A helical minibinder for a bacterial glutathione transferase

The target is a glutathione transferase from Gammaproteobacteria. Its binding site consists of a helix with an acidic end and an alanine-rich face, together with neighbouring loops and a short stretch of strand.

Target sequence: MLQGLNHLTLAVSDLASSLAFYQQLPGMRLHASWDSGAYLSCGALWLCLSLDEQRRKTPPQESDYTHYAFSVAEEEFAGVVALLAQAGAEVWKDNRSEGASYYFLDPDGHKLELHVGNLAQRLAACRERPYKGMVFFD

Starting binder, 85 residues: QTLEELIQRVRELIQELEQEAEAEEARIRGDSPADRRRRKRVAFNRRLIRFLRQELANGGVSRRLARSMIRILEKAIAEVRAAAQ

The two are predicted to dock like this:
């Protein structure tokens, strides 16, 4: 039985810049770094940064909808958004989904999200207002 | 306080912060160090306003989220006013 996502690895063009970016997010903790990478934690998530000096920043219109969401408590949400806005993080989408969300880019153009809520909350909201063709599995 | 009262307070603070950002922008005269600080603060506050308006329009704002928005808006307004003195 699979037990969940063990870790997420992001390829980054400049390790120092990415470490500065991720460490400013509350809940990120650096555990290890070396010449070509770093290991951080965020709650139960193991986040790996892997240096790829040939990588160029991906413009948001040149990548698909693939993105990664970090959980944030309701009372912390606006504060973390303010930190990201202060840092000048680029926004790649406006939220139209259930639950508060902020859609931002990392220094390499990886699509990220802050999200308030969980799957159970999303499904409850969707049962009240389903998407076109939506089917629920109990 | 009810959720409706909290949301109304958020809308009022957004409008107030928007007026402060416009007034701050109007004080920019060139490219001095002070003018660069004003531009950065104006850009920050406009991003914050745009984001908060989108979340209100999307709906589903809880009392906890609304209180968080109020706290950040009040801080942003105080910072603009302090810089103007």
């Amino acid at each position: 039985m699979l037990q969940g996502l063990n870790h997420l690895t992001l390829a980054v063009s400049d390790l120092a810049s990415s470490l500065a970016f991720y460490q400013q997010l509350p809940g990120m903790r650096l555990h290890a770094s070396w010449d070509s990478g770093a290991y951080l934690s965020c709650g139960a998530l193991w986040l790996c940064l892997s240096l790829d000096e040939q990588r160029r920043k991906t413009p948001p219109q040149e990548s698909d909808y693939t993105h990664y969401a970090f959980s944030v408590a309701e009372e912390e949400f606006a504060g973390v958004v303010a930190l990201l806005a202060q840092a000048g993080a680029e926004v790649w989408k406006d939220n139209r989904s259930e639950g508060a969300s902020y859609y931002f880019l990392d220094p390499d153009g990886h699509k990220l999200e802050l999200h308030v809520g969980n799957l159970a909350q999303r499904l409850a909201a969707c049962r009240e207002r389903p998407y076109k063709g939506m089917v629920f599995f109990d | 306080q009810t959720l409706e009262e909290l949301i109304q307070r958020v809308r009022e603070l957004i409008q107030e912060l928007e007026q402060e950002a416009e007034a701050e922008e109007a004080r920019i005269r060139g490219d001095s160090p002070a003018d660069r600080r004003r531009r950065k603060r104006v850009a920050f506050n406009r991003r914050l306003i745009r984001f908060l308006r989108q979340e209100l329009a999307n709906g589903g704002v809880s009392r906890r989220l609304a209180r968080s928005m109020i706290r950040i808006l009040e801080k942003a307004i105080a910072e603009v006013r302090a810089a103007a003195q």

The target helix runs from Glu74 to Ala87, and a largely polar loop from Asp94 to Ala100 leads into the strand bearing Ser101 and Tyr102. The binder meets this surface mainly with its second and third helices, and every replacement is made in the binder. All structures and binding effects described here are computed, not measured.

1. Ser68His replaces a serine in the third helix that rests against target Glu75 and hydrogen-bonds to its backbone. The variant is predicted to bind worse than the starting design and is set aside. It has no reliable placement on the target, but a ring may be too bulky for a position so near the target's main chain.

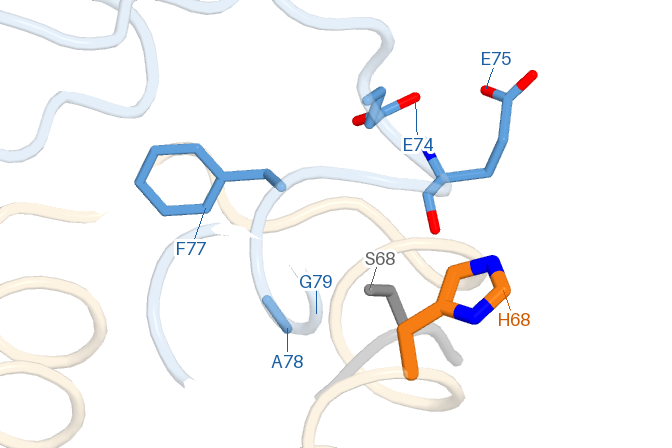
Ser68His beside target Glu74, Glu75 and Ala78, with the old side chain in gray, the new one in orange and target residues in blue. Throughout, dashed lines are the polar contacts of just the one model drawn; the text goes by what most predictions agree on, which may be fewer bonds.

2. Asn58Gln lengthens a second-helix side chain that touches target Arg96 and hydrogen-bonds to the backbone of Ser97. Predicted binding is worse, so the starting design stands. The modelled complex is too uncertain to read, although the extra methylene could move the amide out of register with the target loop.

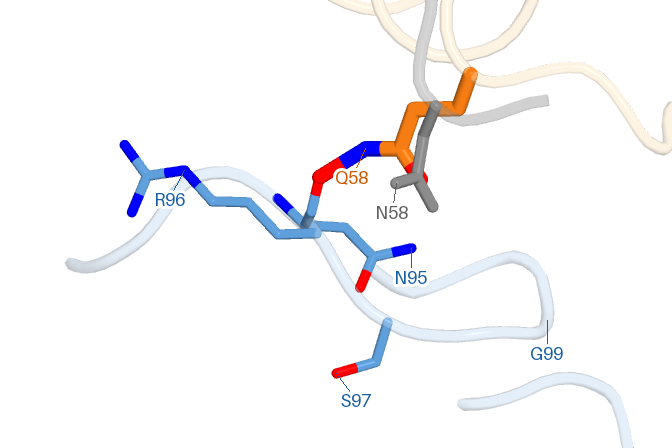
Asn58Gln with target Asn95, Arg96, Ser97 and Gly99.

3. Asn58Arg exchanges the same asparagine, beside target Arg96 and Ser97, for a long, positively charged residue. This variant is predicted to bind better and becomes the best design so far. Arg58 lies against target Asn95 and Gly99, while binder Arg64 loses its salt bridge to target Glu75. The new fit along the loop probably outweighs that loss.

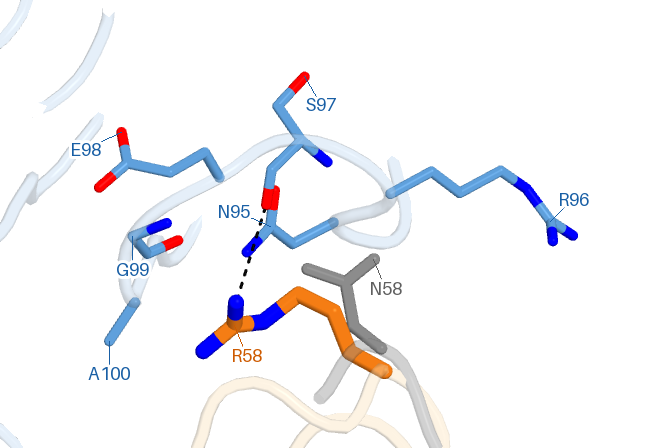
Asn58Arg and the target loop from Asn95 to Ala100.

4. Ser68Ala removes the hydroxyl from a serine that, in the Arg58 design, simply rests against target Glu75. The variant is predicted to bind far worse, and serine stays. No dependable bound arrangement emerges to explain this. Since histidine also fares poorly, the position may need a side chain that is both small and polar.

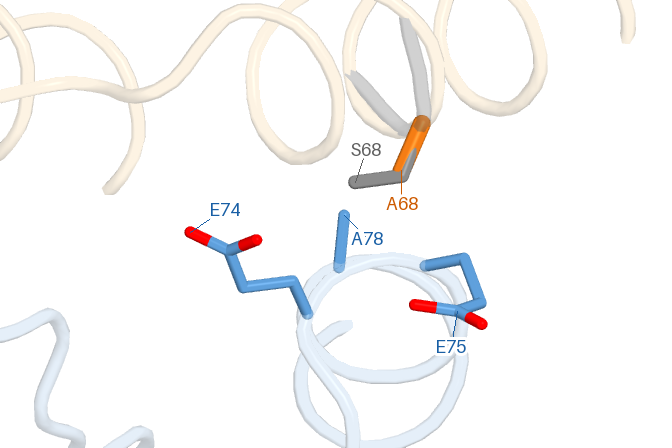
Ser68Ala laid onto the earlier design's pose, with target Glu74, Glu75 and Ala78.

5. Arg58Thr puts a short, branched residue in place of the arginine contacting target Asn95 and Gly99. Binding is predicted to be far worse, so arginine is kept. The variant cannot be positioned with confidence. Threonine may fall short of the loop, and branching next to the backbone generally suits helices poorly.

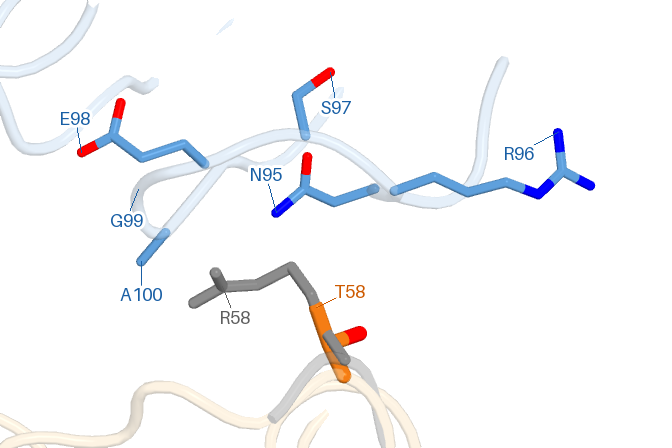
Arg58Thr alongside target residues Asn95 to Ala100.

6. Phe44Gly removes a second-helix ring that lies on target Ala82, Ala85 and Gln86. Predicted to bind far better, this becomes the best design so far, carrying Gly44 and Arg58. Glycine only grazes Ala85 and Gln86. Elsewhere, binder Arg47 reaches target Gly88, Arg58 hydrogen-bonds to the target Gly99 backbone and Arg64 touches target Glu75, although Glu55 loses its hydrogen bond to target Asn95. The ring may have been keeping the rest of the binder from settling.

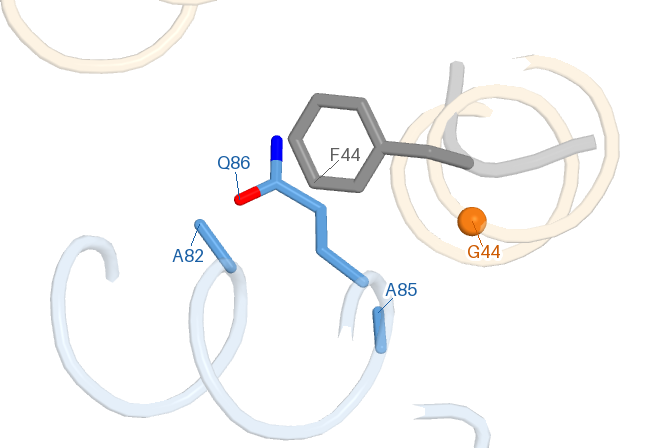
Phe44Gly with target Ala82, Ala85 and Gln86.

7. Gly44Leu adds a hydrophobic side chain where glycine brushes target Ala85 and Gln86. The prediction is for far worse binding, and glycine remains. Leucine sits against both residues, and contacts shift elsewhere: binder Arg47 and Ser68 gain hydrogen bonds to the target backbone, but Arg47 leaves target Gly88 and Arg64 no longer rests on target Glu75. As with phenylalanine, bulk here seems to alter how the whole binder sits.

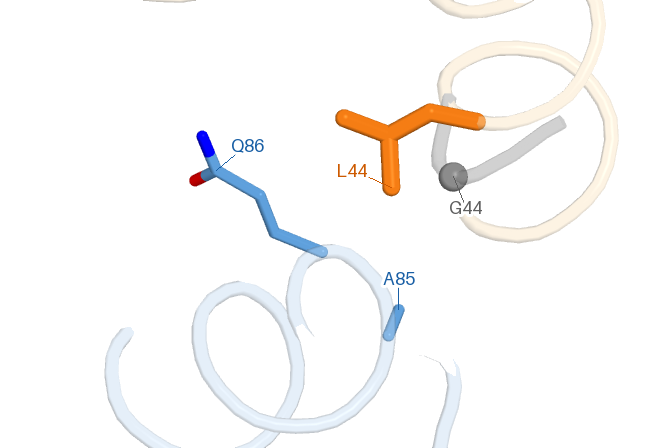
Gly44Leu opposite target Ala85 and Gln86.

8. Arg71Met takes the charge from a third-helix residue that hydrogen-bonds to the backbone of target Glu75. Predicted binding is about the same, and the replacement is not carried forward. Methionine finds no lasting contact with the target, which suggests that the arginine's bond contributes little, perhaps because water competes for it.

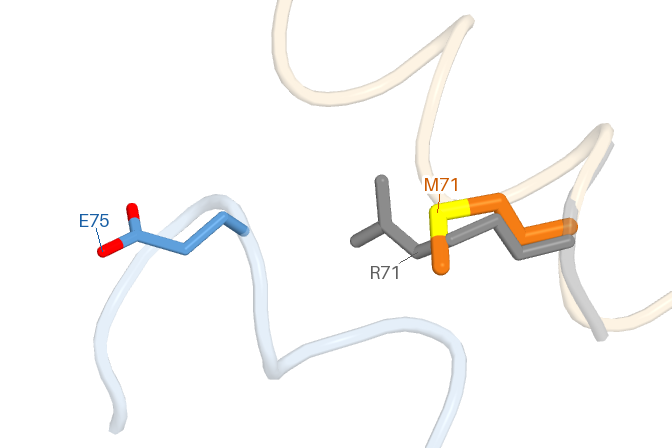
Arg71Met near target Glu75.

9. Arg64Lys changes a third-helix arginine that lies against target Glu74 and Glu75 and, in the current design, forms a salt bridge with Glu75. The variant is predicted to bind about as well, so arginine stays. Lysine touches both glutamates without the bridge. A long, positive side chain near this acidic patch may be sufficient.

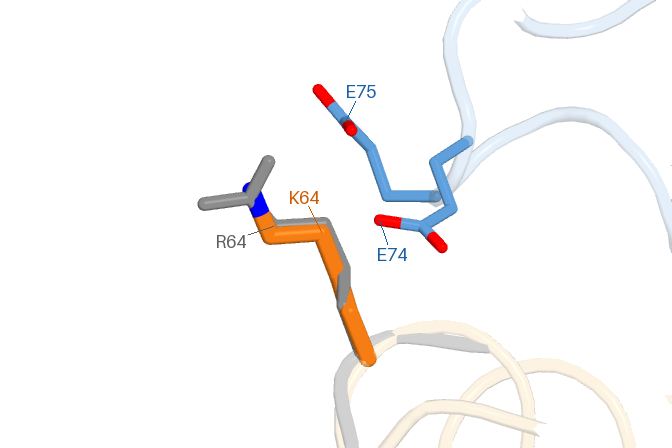
Arg64Lys with target Glu74 and Glu75.

10. Arg58His replaces the arginine that now touches target Asn95 and hydrogen-bonds to the backbones of Ser97 and Gly99. Predicted binding hardly changes, and Arg58 is retained. Histidine contacts Asn95 and Arg96 and keeps the Ser97 bond. Reaching Asn95 may be what counts, since arginine and histidine both do so and the original asparagine does not.

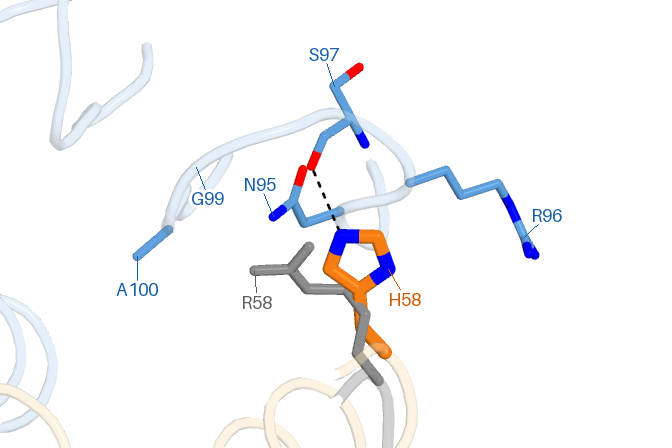
Arg58His beside target Asn95, Arg96, Ser97 and Gly99.

11. Glu55Tyr introduces an aromatic ring in the second helix, where glutamate makes only glancing contact with target Asn95 and Ala100. This variant is predicted to bind worse and is dropped. Tyrosine lies against target Phe77 and Ala100, but binder Arg58 loses its Asn95 contact and its Gly99 bond. The ring's packing appears to come at the expense of the hold on the loop.

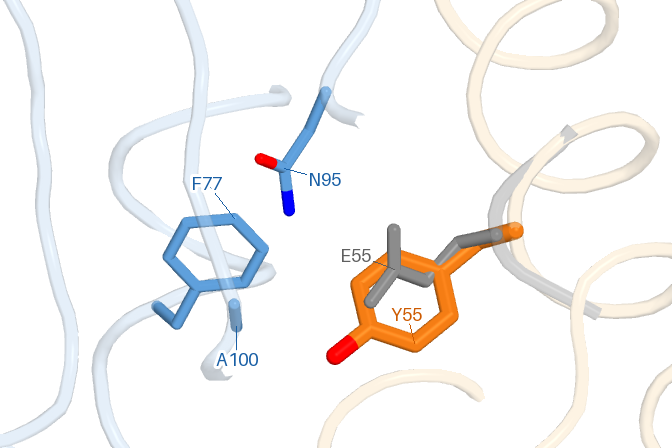
Glu55Tyr with target Phe77, Asn95 and Ala100.

12. Leu65Phe enlarges a third-helix residue that rests on target Phe77. Binding is predicted to be worse, so leucine stays. The ring touches target Phe77 and Ala78, and contacts such as a hydrogen bond from binder Gln54 to target Asp94 appear, while binder Arg58 and Arg71 lose their bonds to target Gly99 and Glu75, respectively. The rigid ring may nudge the interface into a less favorable fit.

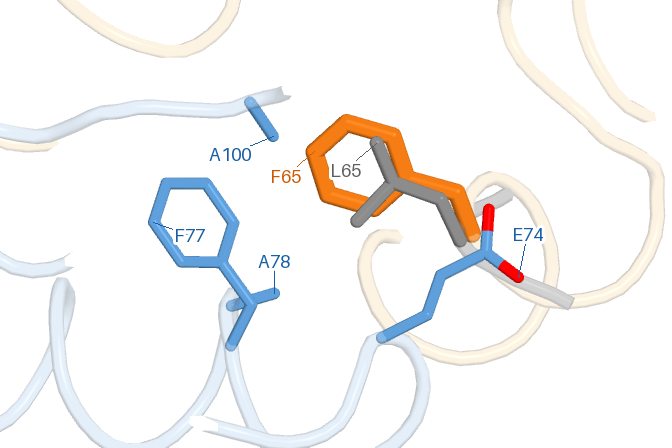
Leu65Phe among target Glu74, Phe77, Ala78 and Ala100.

13. Gly44Asn places a small polar side chain at the glycine that skims target Ala85 and Gln86. The variant is predicted to bind far worse and is not kept. Asparagine touches both and hydrogen-bonds to the Gln86 backbone, and binder Gln54 engages target Asp94, but Arg58 loses its bond to target Gly99. Aromatic, aliphatic and polar residues all trail glycine here, which points to lack of room as the likely cause.

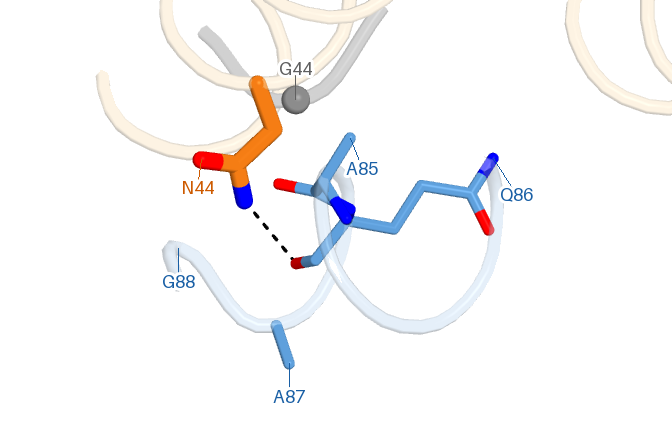
Gly44Asn and target residues Ala85 to Gly88.

14. Arg47Thr shortens a second-helix residue that touches target Ala85 and Gly88 and hydrogen-bonds to the Ala85 backbone. The predicted effect on binding is negligible, and arginine remains. Threonine keeps only the packing against Ala85, and binder Ser68 stops resting on target Glu75. New contacts from binder Lys40 to target Ala87 and from binder Gln54 to target Asp94 may compensate.

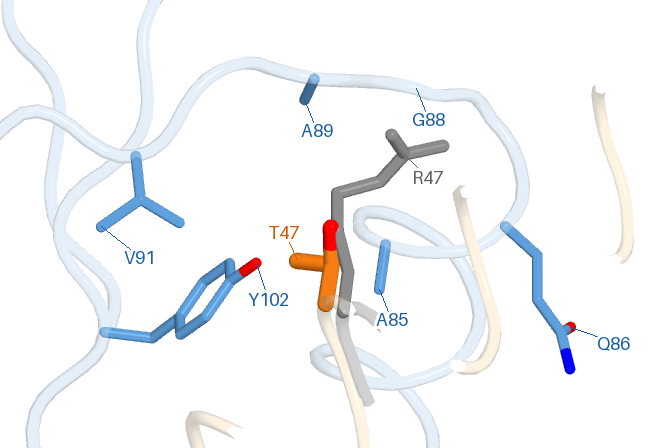
Arg47Thr with target Ala85, Gly88, Ala89 and Tyr102.

15. Glu55Leu swaps the glutamate lightly touching target Asn95 and Ala100 for a hydrophobic residue of similar size. It is predicted to bind worse, leaving glutamate in place. Leucine merely grazes target Phe77, and the contacts offer no clear explanation. Taken with tyrosine, it suggests that the negative charge is useful, possibly in steadying nearby binder Arg58.

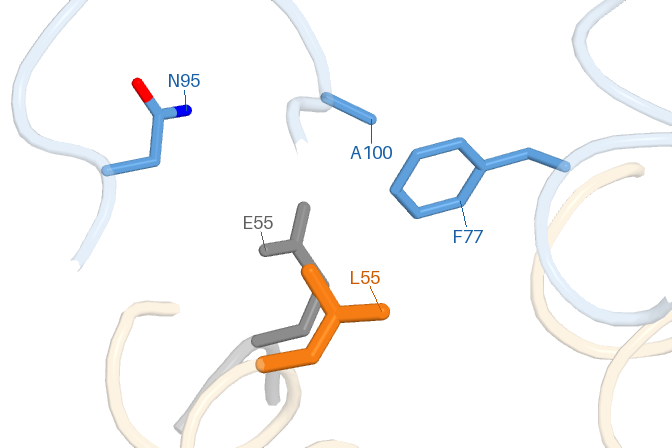
Glu55Leu near target Phe77, Asn95 and Ala100.

16. Ile72Ala trims a third-helix side chain that lies against target Ala78 and Ala82. The variant is predicted to bind better and becomes the best design so far. Alanine keeps the Ala78 contact. Binder Ser68 gains a hydrogen bond to that residue's backbone, Leu65 reaches target Glu74 and Lys40 meets target Ala87, although Arg64 stops resting on target Glu75. Less bulk probably lets the helices fit together more closely.

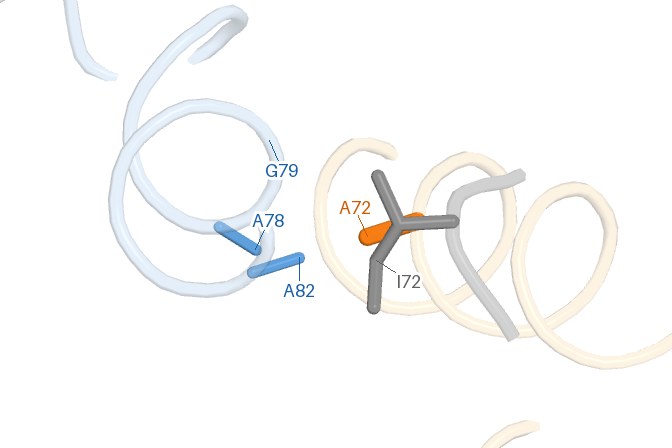
Ile72Ala opposite target Ala78, Gly79 and Ala82.

17. Leu65Tyr replaces the leucine now touching target Glu74, Phe77 and Ala100. Predicted binding is essentially unchanged, and leucine is kept. Tyrosine has the same partners, and binder Arg64 regains its salt bridge to target Glu75, perhaps offsetting Arg58's lost bond to target Gly99. The contrast with phenylalanine could reflect either the hydroxyl or the presence of Ala72, and these variants cannot separate the two.

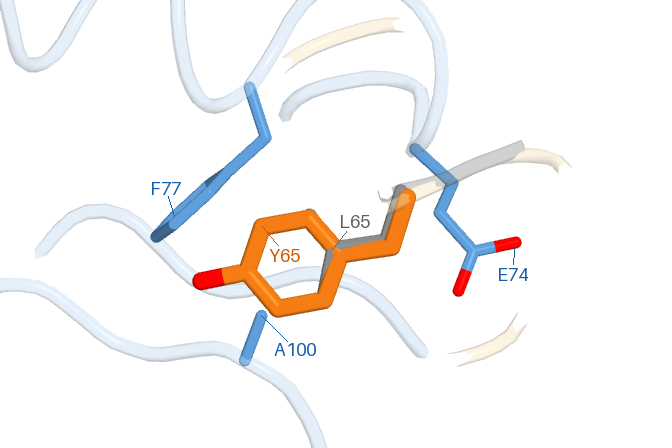
Leu65Tyr with target Glu74, Phe77 and Ala100.

The best design overall is variant 16, which combines Phe44Gly, Asn58Arg and Ile72Ala. It is predicted to bind far better than the starting design, and its interface is modelled with confidence.

Final sequence: QTLEELIQRVRELIQELEQEAEAEEARIRGDSPADRRRRKRVAGNRRLIRFLRQELARGGVSRRLARSMIRALEKAIAEVRAAAQ

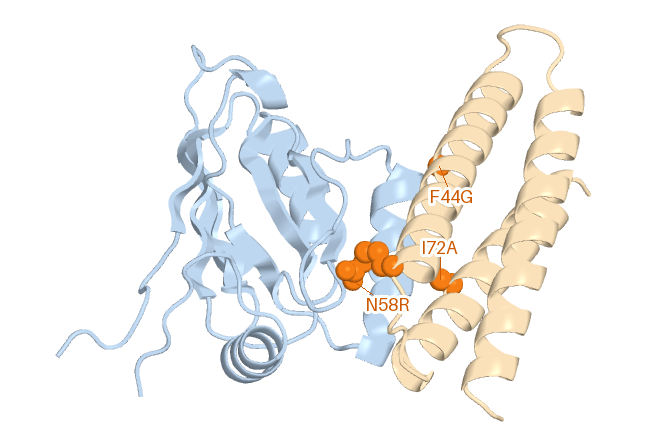
The final complex, with the target in pale blue, the binder in pale orange and side chains that differ from the start as orange spheres.

For this target, the predictions favor a binder that leaves room for the alanine-rich helix, with glycine at position 44, alanine at 72 and a small, polar serine at 68. Hydrophobic contact comes from binder Phe51 on target Phe77, Val81 and Tyr102, flanked by binder Leu48, Leu65 and Met69. Of these only Leu65 is varied, and tyrosine matches it in the final design. Along the target loop, the predictions favor arginine or histidine at binder position 58, reaching target Asn95, with glutamate kept at 55. The binder's edges are more forgiving, accepting threonine at 47, lysine at 64 or methionine at 71, each on its own.

The choices predicted to weaken binding, and so best avoided, are added bulk at 44, histidine or alanine at 68, glutamine or threonine at 58, tyrosine or leucine at 55, and phenylalanine at 65, at least alongside Ile72.